How does a small helical protein hold on to a surface where arginines stand among small nonpolar patches? The charges need partners and the patches need covering, often by neighboring side chains. That was the problem posed by this site on ribosomal RNA small subunit methyltransferase D from Pseudomonadota. All the structures and binding changes here were computed, and none was measured in the lab.

The target sequence: MSHHKPGQIRIIGGSHRSRLIVVENQPDLRPTGNRIRETLFNWVGPNIVCMRVLDLFAGSGILGFEALSRGAAHVTFVDNSRNAIKTLKTNAADLNFHSLSIVQSRAEDFVQNCDETFDLIFIDPPFASDAIQRINGIITAATHPGTLIYREFAKNQQPPEPDKQYFSCLKQKSGGQVNYQLWKRHE

The starting minibinder, 68 residues long: QEETEDDYTPEQRELDKRYIELEEKMYELDEKIKEYKKSGENPEAERKAEEEHDRLGAEVLEILRKLQ

Folding the sequences together gives this model.
């Protein structure tokens, strides 16, 4: 019997270290993505414990599930894709995670209608997307002073910076074909 | 096949090769553990497989930190 075998990514640290989650079409065992994720969570450090987290382009949920594994109090997963929502629900059930919300929505609509702010926000859209530009102008409403924003984008992109009246860049690195940054809202 | 090799130093290439080797071993152990849990008939083999899996996972984490 022949079937398409979905890809798998491993949670790197925390209570669910080494557990696998399902992703679409990722058969590659290369460490690049895991290296970047370990760097991100080292940047956030032990402050992840008890954070409320928004995974705004969740996909398989690897960033949000990593946050839960490391002690985040709650993760809201947002994705517009019906298939991504199904994958998120399957992975959450398989990992026995419960401190989460899974929302099918466009990222812009979620942010504009959201009544809550978050301690940590992941902005990791598909690389062909201009979503960082679209979110940049509205994301402040989902933040409070102290909020951390992680942004990941292709090296050949030049997205606008967050509003420097409210945000400062704490960390920035390049690796593989991506740039990744941690920003903090200071006011 | 991958353009990442153009970005790696010699040291990073060695760590990348070791990482891939460990992940392959861990994947094999994942399948064995799944089968042991399904049958329930060999708890000693299951325990030993889980111990080795955890050991390899710790080494994988150390490699990732060196590749940062």
């Amino acid at each position: 019997m022949s079937h398409h075998k979905p890809g798998q990514i491993r949670i790197i640290g925390g209570s669910h270290r080494s557990r696998l989650i399902v992703v679409e079409n990722q058969p590659d065992l290369r460490p690049t993505g895991n290296r970047i994720r370990e760097t991100l969570f080292n940047w956030v450090g032990p402050n992840i414990v008890c954070m409320r987290v928004l995974d705004l382009f969740a996909g398989s949920g690897i960033l949000g599930f990593e946050a839960l594994s490391r002690g985040a109090a709650h993760v809201t997963f947002v994705d517009n894709s019906r298939n991504a929502i199904k994958t998120l629900k399957t992975n959450a059930a398989d990992l026995n995670f419960h401190s989460l919300s899974i929302v099918q929505s466009r990222a812009e609509d979620f942010v504009q209608n959201c009544d809550e702010t978050f301690d940590l926000i992941f902005i990791d859209p598909p690389f062909a997307s201009d979503a960082i530009q679209r979110i940049n102008g509205i994301i402040t409403a989902a933040t409070h002073p102290g909020t951390l924003i992680y942004r990941e984008f292709a090296k050949n992109q030049q997205p606008p910076e967050p509003d420097k009246q409210y945000f400062s860049c704490l960390k920035q690195k390049s690796g593989g074909q991506v740039n990744y940054q941690l920003w903090k809202r200071h006011e | 096949q991958e353009e990442t090799e153009d970005d790696y130093t010699p040291e990073q290439r060695e760590l990348d090769k070791r990482y891939i080797e460990l992940e392959e071993k861990m994947y094999e152990l994942d399948e064995k553990i799944k089968e042991y849990k399904k049958s329930g008939e060999n708890p000693e083999a299951e325990r030993k497989a889980e111990e080795e899996h955890d050991r390899l996972g710790a080494e994988v984490l150390e490699i990732l930190r060196k590749l940062q």

The first candidate changed binder Tyr19 to Arg and Leu64 to Phe. Tyr19, on helix 1, had rested on target Arg30 and Pro31 and hydrogen-bonded to Asn34, while Leu64, on helix 2, had nestled among target Ile12, Pro31, Asn34 and Arg35. The pair yielded a binder predicted to grip less firmly than the start, which remained the working design. No reliable pose emerged. A positive charge near arginines or a bulky ring in a snug space could each have been responsible.

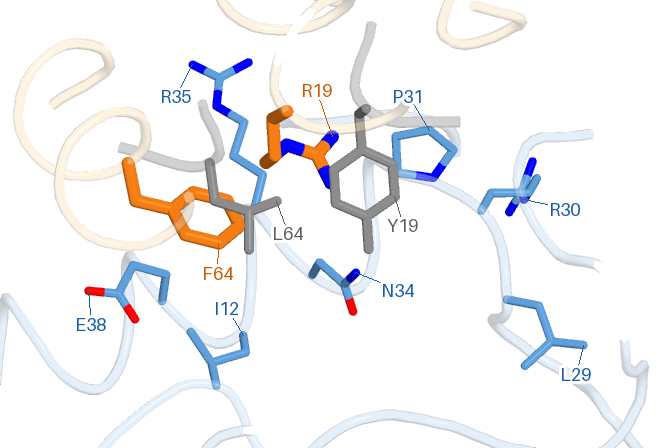
Binder Leu64 to Phe and Tyr19 to Arg, with old side chains in gray, new ones in orange, and target residues including Ile12, Arg30, Pro31 and Asn34 in blue. Dashes in these pictures mark polar contacts in a single prediction; the text follows the consensus of the predictions, so the two can differ.

Next came Asp7 to Lys, at a binder loop position with no lasting target contact, and Tyr27 to Glu, where the helix 1 ring had only grazed target Gln8 and Arg10. The prediction was impaired binding, and both were dropped. The binder could not be placed with confidence, and such sparse original contacts did not explain the loss.

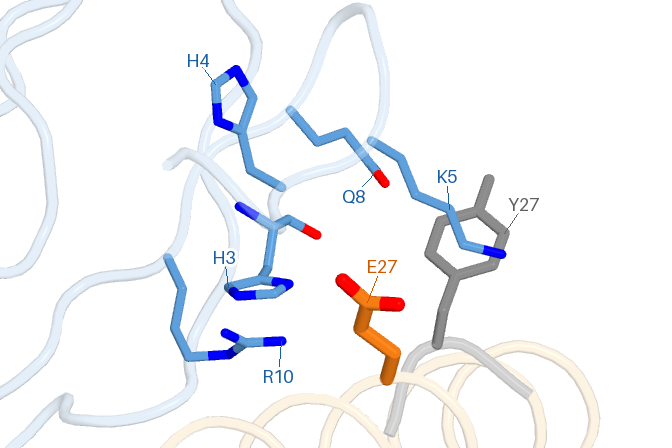
Binder Tyr27 to Glu, shown with target Lys5, Gln8 and Arg10.

Binder Asp30 to Asn was paired with Leu61 to Lys. Asp30, on helix 1, had formed a salt bridge with target Arg10 and touched Leu20, and Leu61, on helix 2, had leaned on target Glu38. In the model, the combination seemed to hurt binding and was set aside. Its pose was uncertain. Removing a charge that complemented Arg10 was a plausible cause, though the lysine may have contributed.

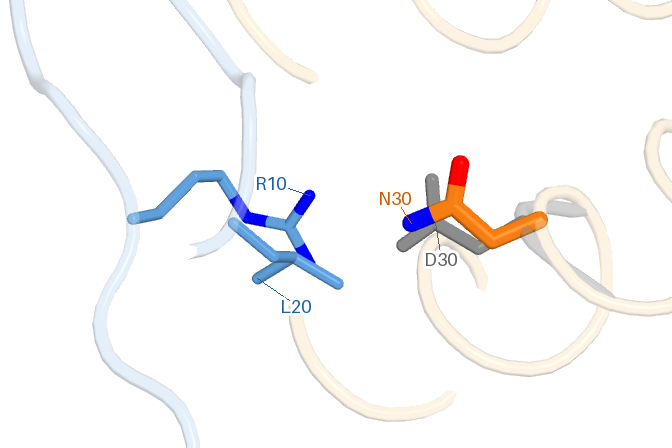
Binder Asp30 to Asn, overlaid on the earlier pose beside target Arg10 and Leu20.

Gln68 to Met altered the binder's C-terminal residue, which had touched target Thr39 and hydrogen-bonded to Asn42. For this binder, the substitution was predicted to help binding, and it entered the working design. Methionine lay against target Glu38, Thr39 and Asn42, and binder Tyr27 gained a hydrogen bond to the backbone of target Gln8. A flexible nonpolar chain spread along the target helix apparently outweighed the lost bond to Asn42.

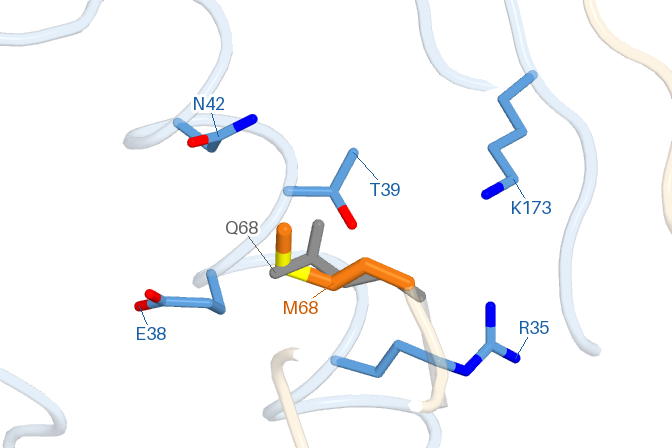
Binder Gln68 to Met, with target Glu38, Thr39 and Asn42.

Ile20 to Tyr replaced a helix 1 side chain that had sat against target Leu29 and Arg30. Introduced into the binder, it lowered the expected affinity, so Ile20 stayed. The tyrosine reached target Met1, Arg30 and Pro31, and binder Asp54 gained a salt bridge to target Arg17. However, binder Tyr19 lost target Arg30, and binder Tyr27 lost target Gln8 and Leu29. The larger ring probably disturbed the seating of its neighbors.

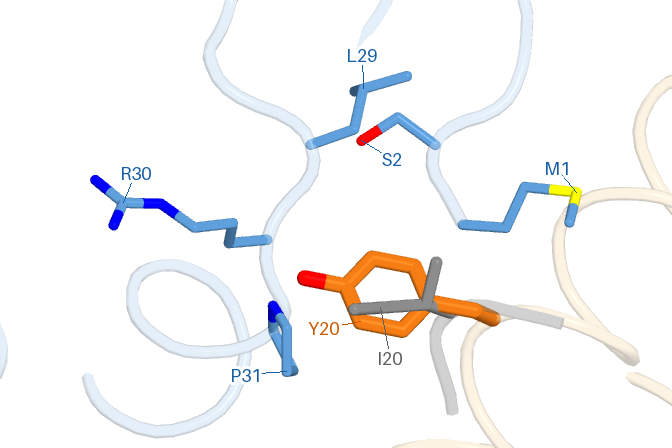
Binder Ile20 to Tyr, with target Met1, Leu29, Arg30 and Pro31.

Leu61 to Gln revisited the binder leucine beside target Glu38. The result was predicted to grip about as firmly as the working design and was not kept. Glutamine touched target Ile12 and Glu38 and hydrogen-bonded to Arg17 and Glu38, and salt bridges appeared elsewhere. Those gains may have been offset as binder Tyr19 lost contact with target Arg30, and binder Ile20 with target Leu29 and Arg30.

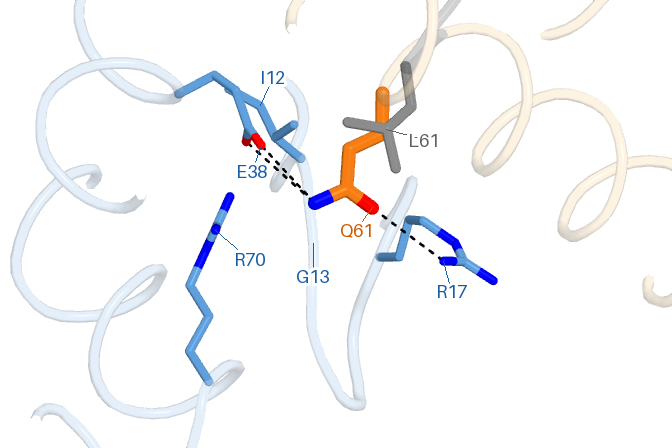
Binder Leu61 to Gln, with target Ile12, Arg17 and Glu38.

Asp16 to Glu lengthened an acidic side chain on binder helix 1 that had rested on target Pro31. The model returned greatly improved binding, and Glu16 joined Met68 in the working design. The glutamate still rested on Pro31, while binder Glu3 lost a contact with target Lys173. Extra reach might have suited the positively charged surroundings, but the contacts did not account for so large a gain.

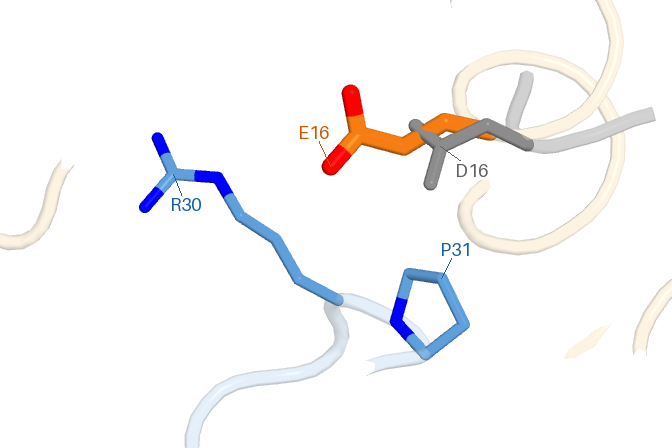
Binder Asp16 to Glu, with target Arg30 and Pro31.

Binder Tyr19 to Lys exchanged the ring that covered target Arg30 and Pro31, and its hydrogen bond to Asn34, for a flexible cation. This appeared to hurt modelled binding badly, and the tyrosine was retained. No dependable pose was found. Together with the earlier arginine candidate, this suggested that the spot favored an aromatic ring, disfavored positive charge, or both.

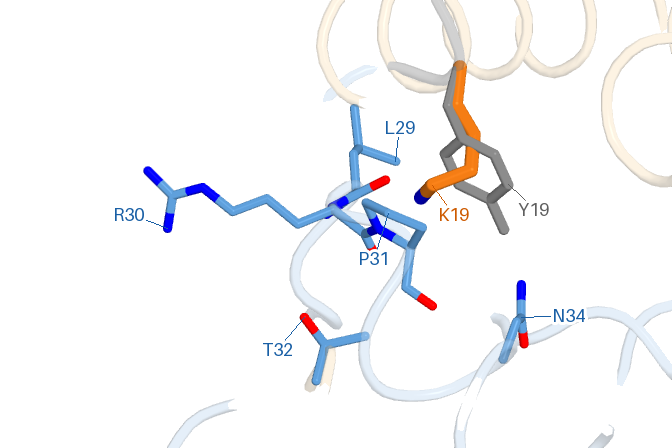
Binder Tyr19 to Lys, overlaid on the earlier pose near target Arg30, Pro31 and Asn34.

Binder Tyr27 to Leu replaced a residue that by then touched target Leu29 as well as bonding to the Gln8 backbone. Here the substitution was computed to be roughly neutral for binding, and the working design stood. Leucine settled against target Leu20 instead, so a different nonpolar contact could apparently make up for what the tyrosine had supplied.

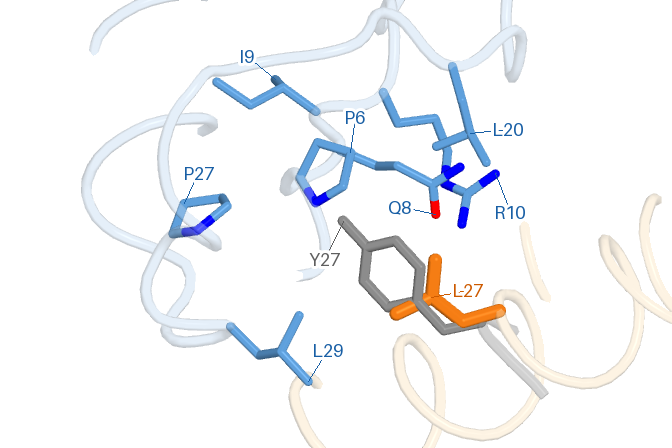
Binder Tyr27 to Leu, with target Gln8, Leu20 and Leu29.

Another candidate combined Glu23 to Tyr with Met68 to Leu. Binder Glu23, on helix 1, had formed a salt bridge with target Arg10. Met68 had lain along target Glu38, Thr39 and Asn42, its backbone hydrogen-bonded to Lys173. With both substitutions introduced, predicted affinity was severely compromised, and neither was kept. The complex had no trustworthy arrangement. The missing acid was a likely cause, but branched leucine might also have fitted less well than methionine.

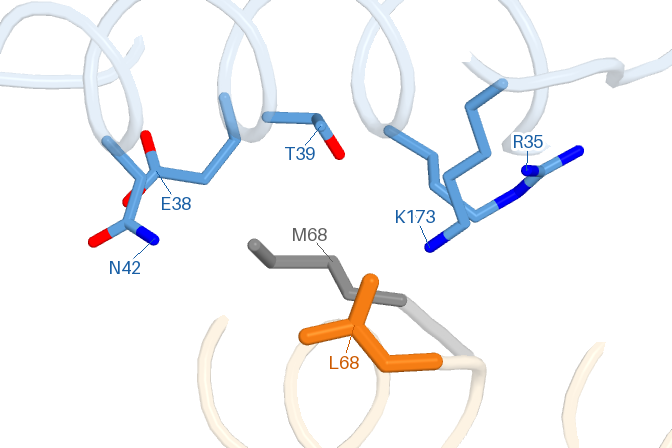
Binder Met68 to Leu, overlaid on the earlier pose with target Glu38, Thr39, Asn42 and Lys173.

His53 to Asn came with Met68 to Phe, changing a binder helix 2 residue then hydrogen-bonded to target Arg10, and the same methionine on the target helix. This yielded a binder expected to grip far less firmly, and it was discarded. Without a reliable pose, I could not tell whether a shorter side chain near Arg10 or a rigid ring at the terminus mattered more.

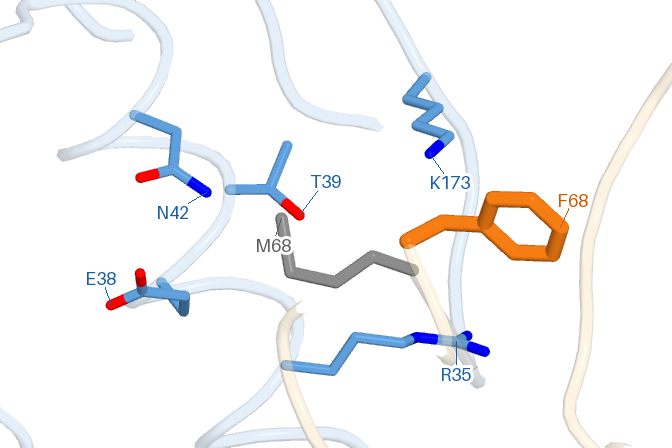
Binder Met68 to Phe, with target Glu38, Thr39 and Asn42.

Binder Tyr27 to Met and Met68 to Asn altered the contacts with target Gln8 and Leu29 and with the patch around Thr39, respectively. The model reported sharply impaired binding, so the working design was unchanged. Met27 only brushed target Arg10 and Leu29, while Asn68 hydrogen-bonded to target Thr39 without methionine's packing. Since position 27 had tolerated leucine, the short polar residue at 68 seemed the likelier culprit, though it was not tested alone.

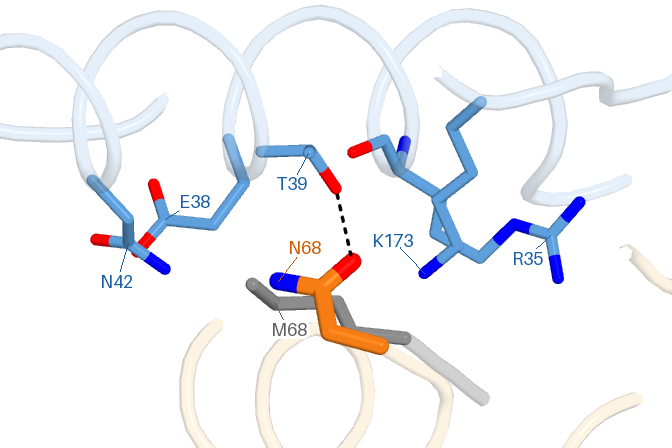
Binder Met68 to Asn, with target Glu38, Thr39 and Asn42.

Glu23 to Lys reversed the charge on the binder side of a salt bridge to target Arg10. By prediction it hurt binding severely, and it was rejected. The binder found no convincing placement. As a lone substitution, this tied the loss to position 23, most likely because an attraction had become a repulsion.

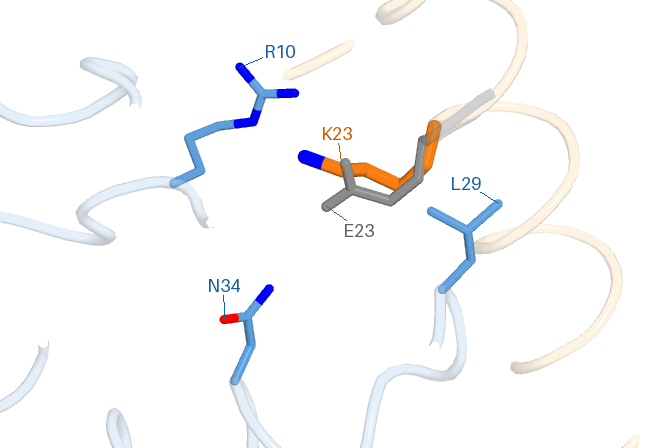
Binder Glu23 to Lys, overlaid on the earlier pose with target Arg10, Leu29 and Asn34.

Glu24 to Lys was then tried alongside Leu61 to Gln. Binder Glu24, on helix 1, had touched target Leu29, and binder Leu61 at this stage only skimmed target Ile12. For this binder, the pair helped computed binding, and both were carried forward. Lys24 kept the Leu29 contact, while Gln61 pressed against Ile12 and hydrogen-bonded to target Glu38. Binder His53 and Leu67 also gained contacts with target Ser18 and Arg35, respectively. Glutamine plausibly suited this partly polar patch, but it had been neutral before Glu16 arrived, so neither substitution could take sole credit.

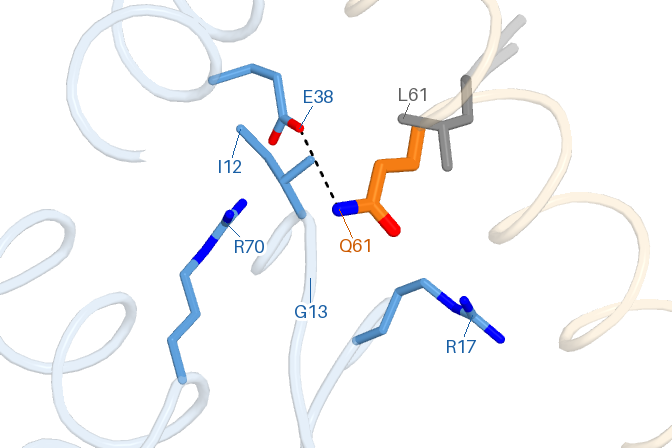
Binder Leu61 to Gln, shown with target Ile12, Gly13, Arg17 and Glu38.

Asp6 to Glu, at a binder loop position without a persistent target contact, accompanied Glu23 to Thr, at the salt bridge to target Arg10. Together they gave a much lower predicted affinity and were dropped. No pose could be trusted. The loop change was conservative, so I suspected that losing the acid at 23 was costly even without a charge reversal.

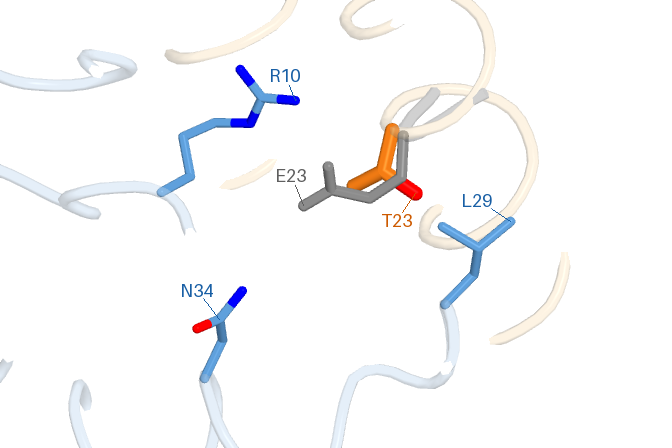
Binder Glu23 to Thr, overlaid on the earlier pose with target Arg10, Leu29 and Asn34.

The best design overall carried Asp16 to Glu, Glu24 to Lys, Leu61 to Gln and Gln68 to Met. Its interface was modelled with confidence, and it was predicted to bind far better than the start.

Its sequence: QEETEDDYTPEQRELEKRYIELEKKMYELDEKIKEYKKSGENPEAERKAEEEHDRLGAEVQEILRKLM

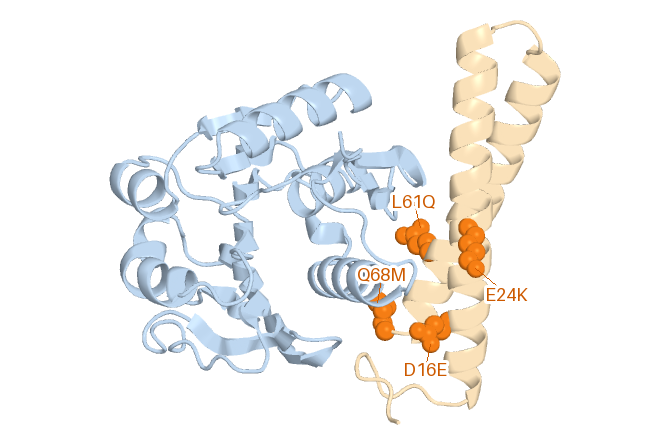
The whole final complex, with the target in pale blue, the binder in pale orange and the side chains that differ from the start as orange spheres.

For this target, the predictions favored acids at binder positions 23 and 30, facing target Arg10. Over the target stretch from Leu29 to Pro31, they favored glutamate at binder position 16, isoleucine over a larger ring at 20, and a tyrosine at 19 that also reached target Asn34. Binder Leu64 supplied nonpolar packing, binder Arg65 paired with target Glu38, and flexible methionine was the preferred residue at 68. Binder Gln61 and Lys24 were favored together, while position 27 tolerated leucine.

The predictions argued most clearly against positive charge at binder positions 19 and 23. Neutralizing Glu23 or Asp30, enlarging Leu64, and replacing Met68 with leucine, phenylalanine or asparagine also looked unfavorable, although each was seen only alongside another substitution.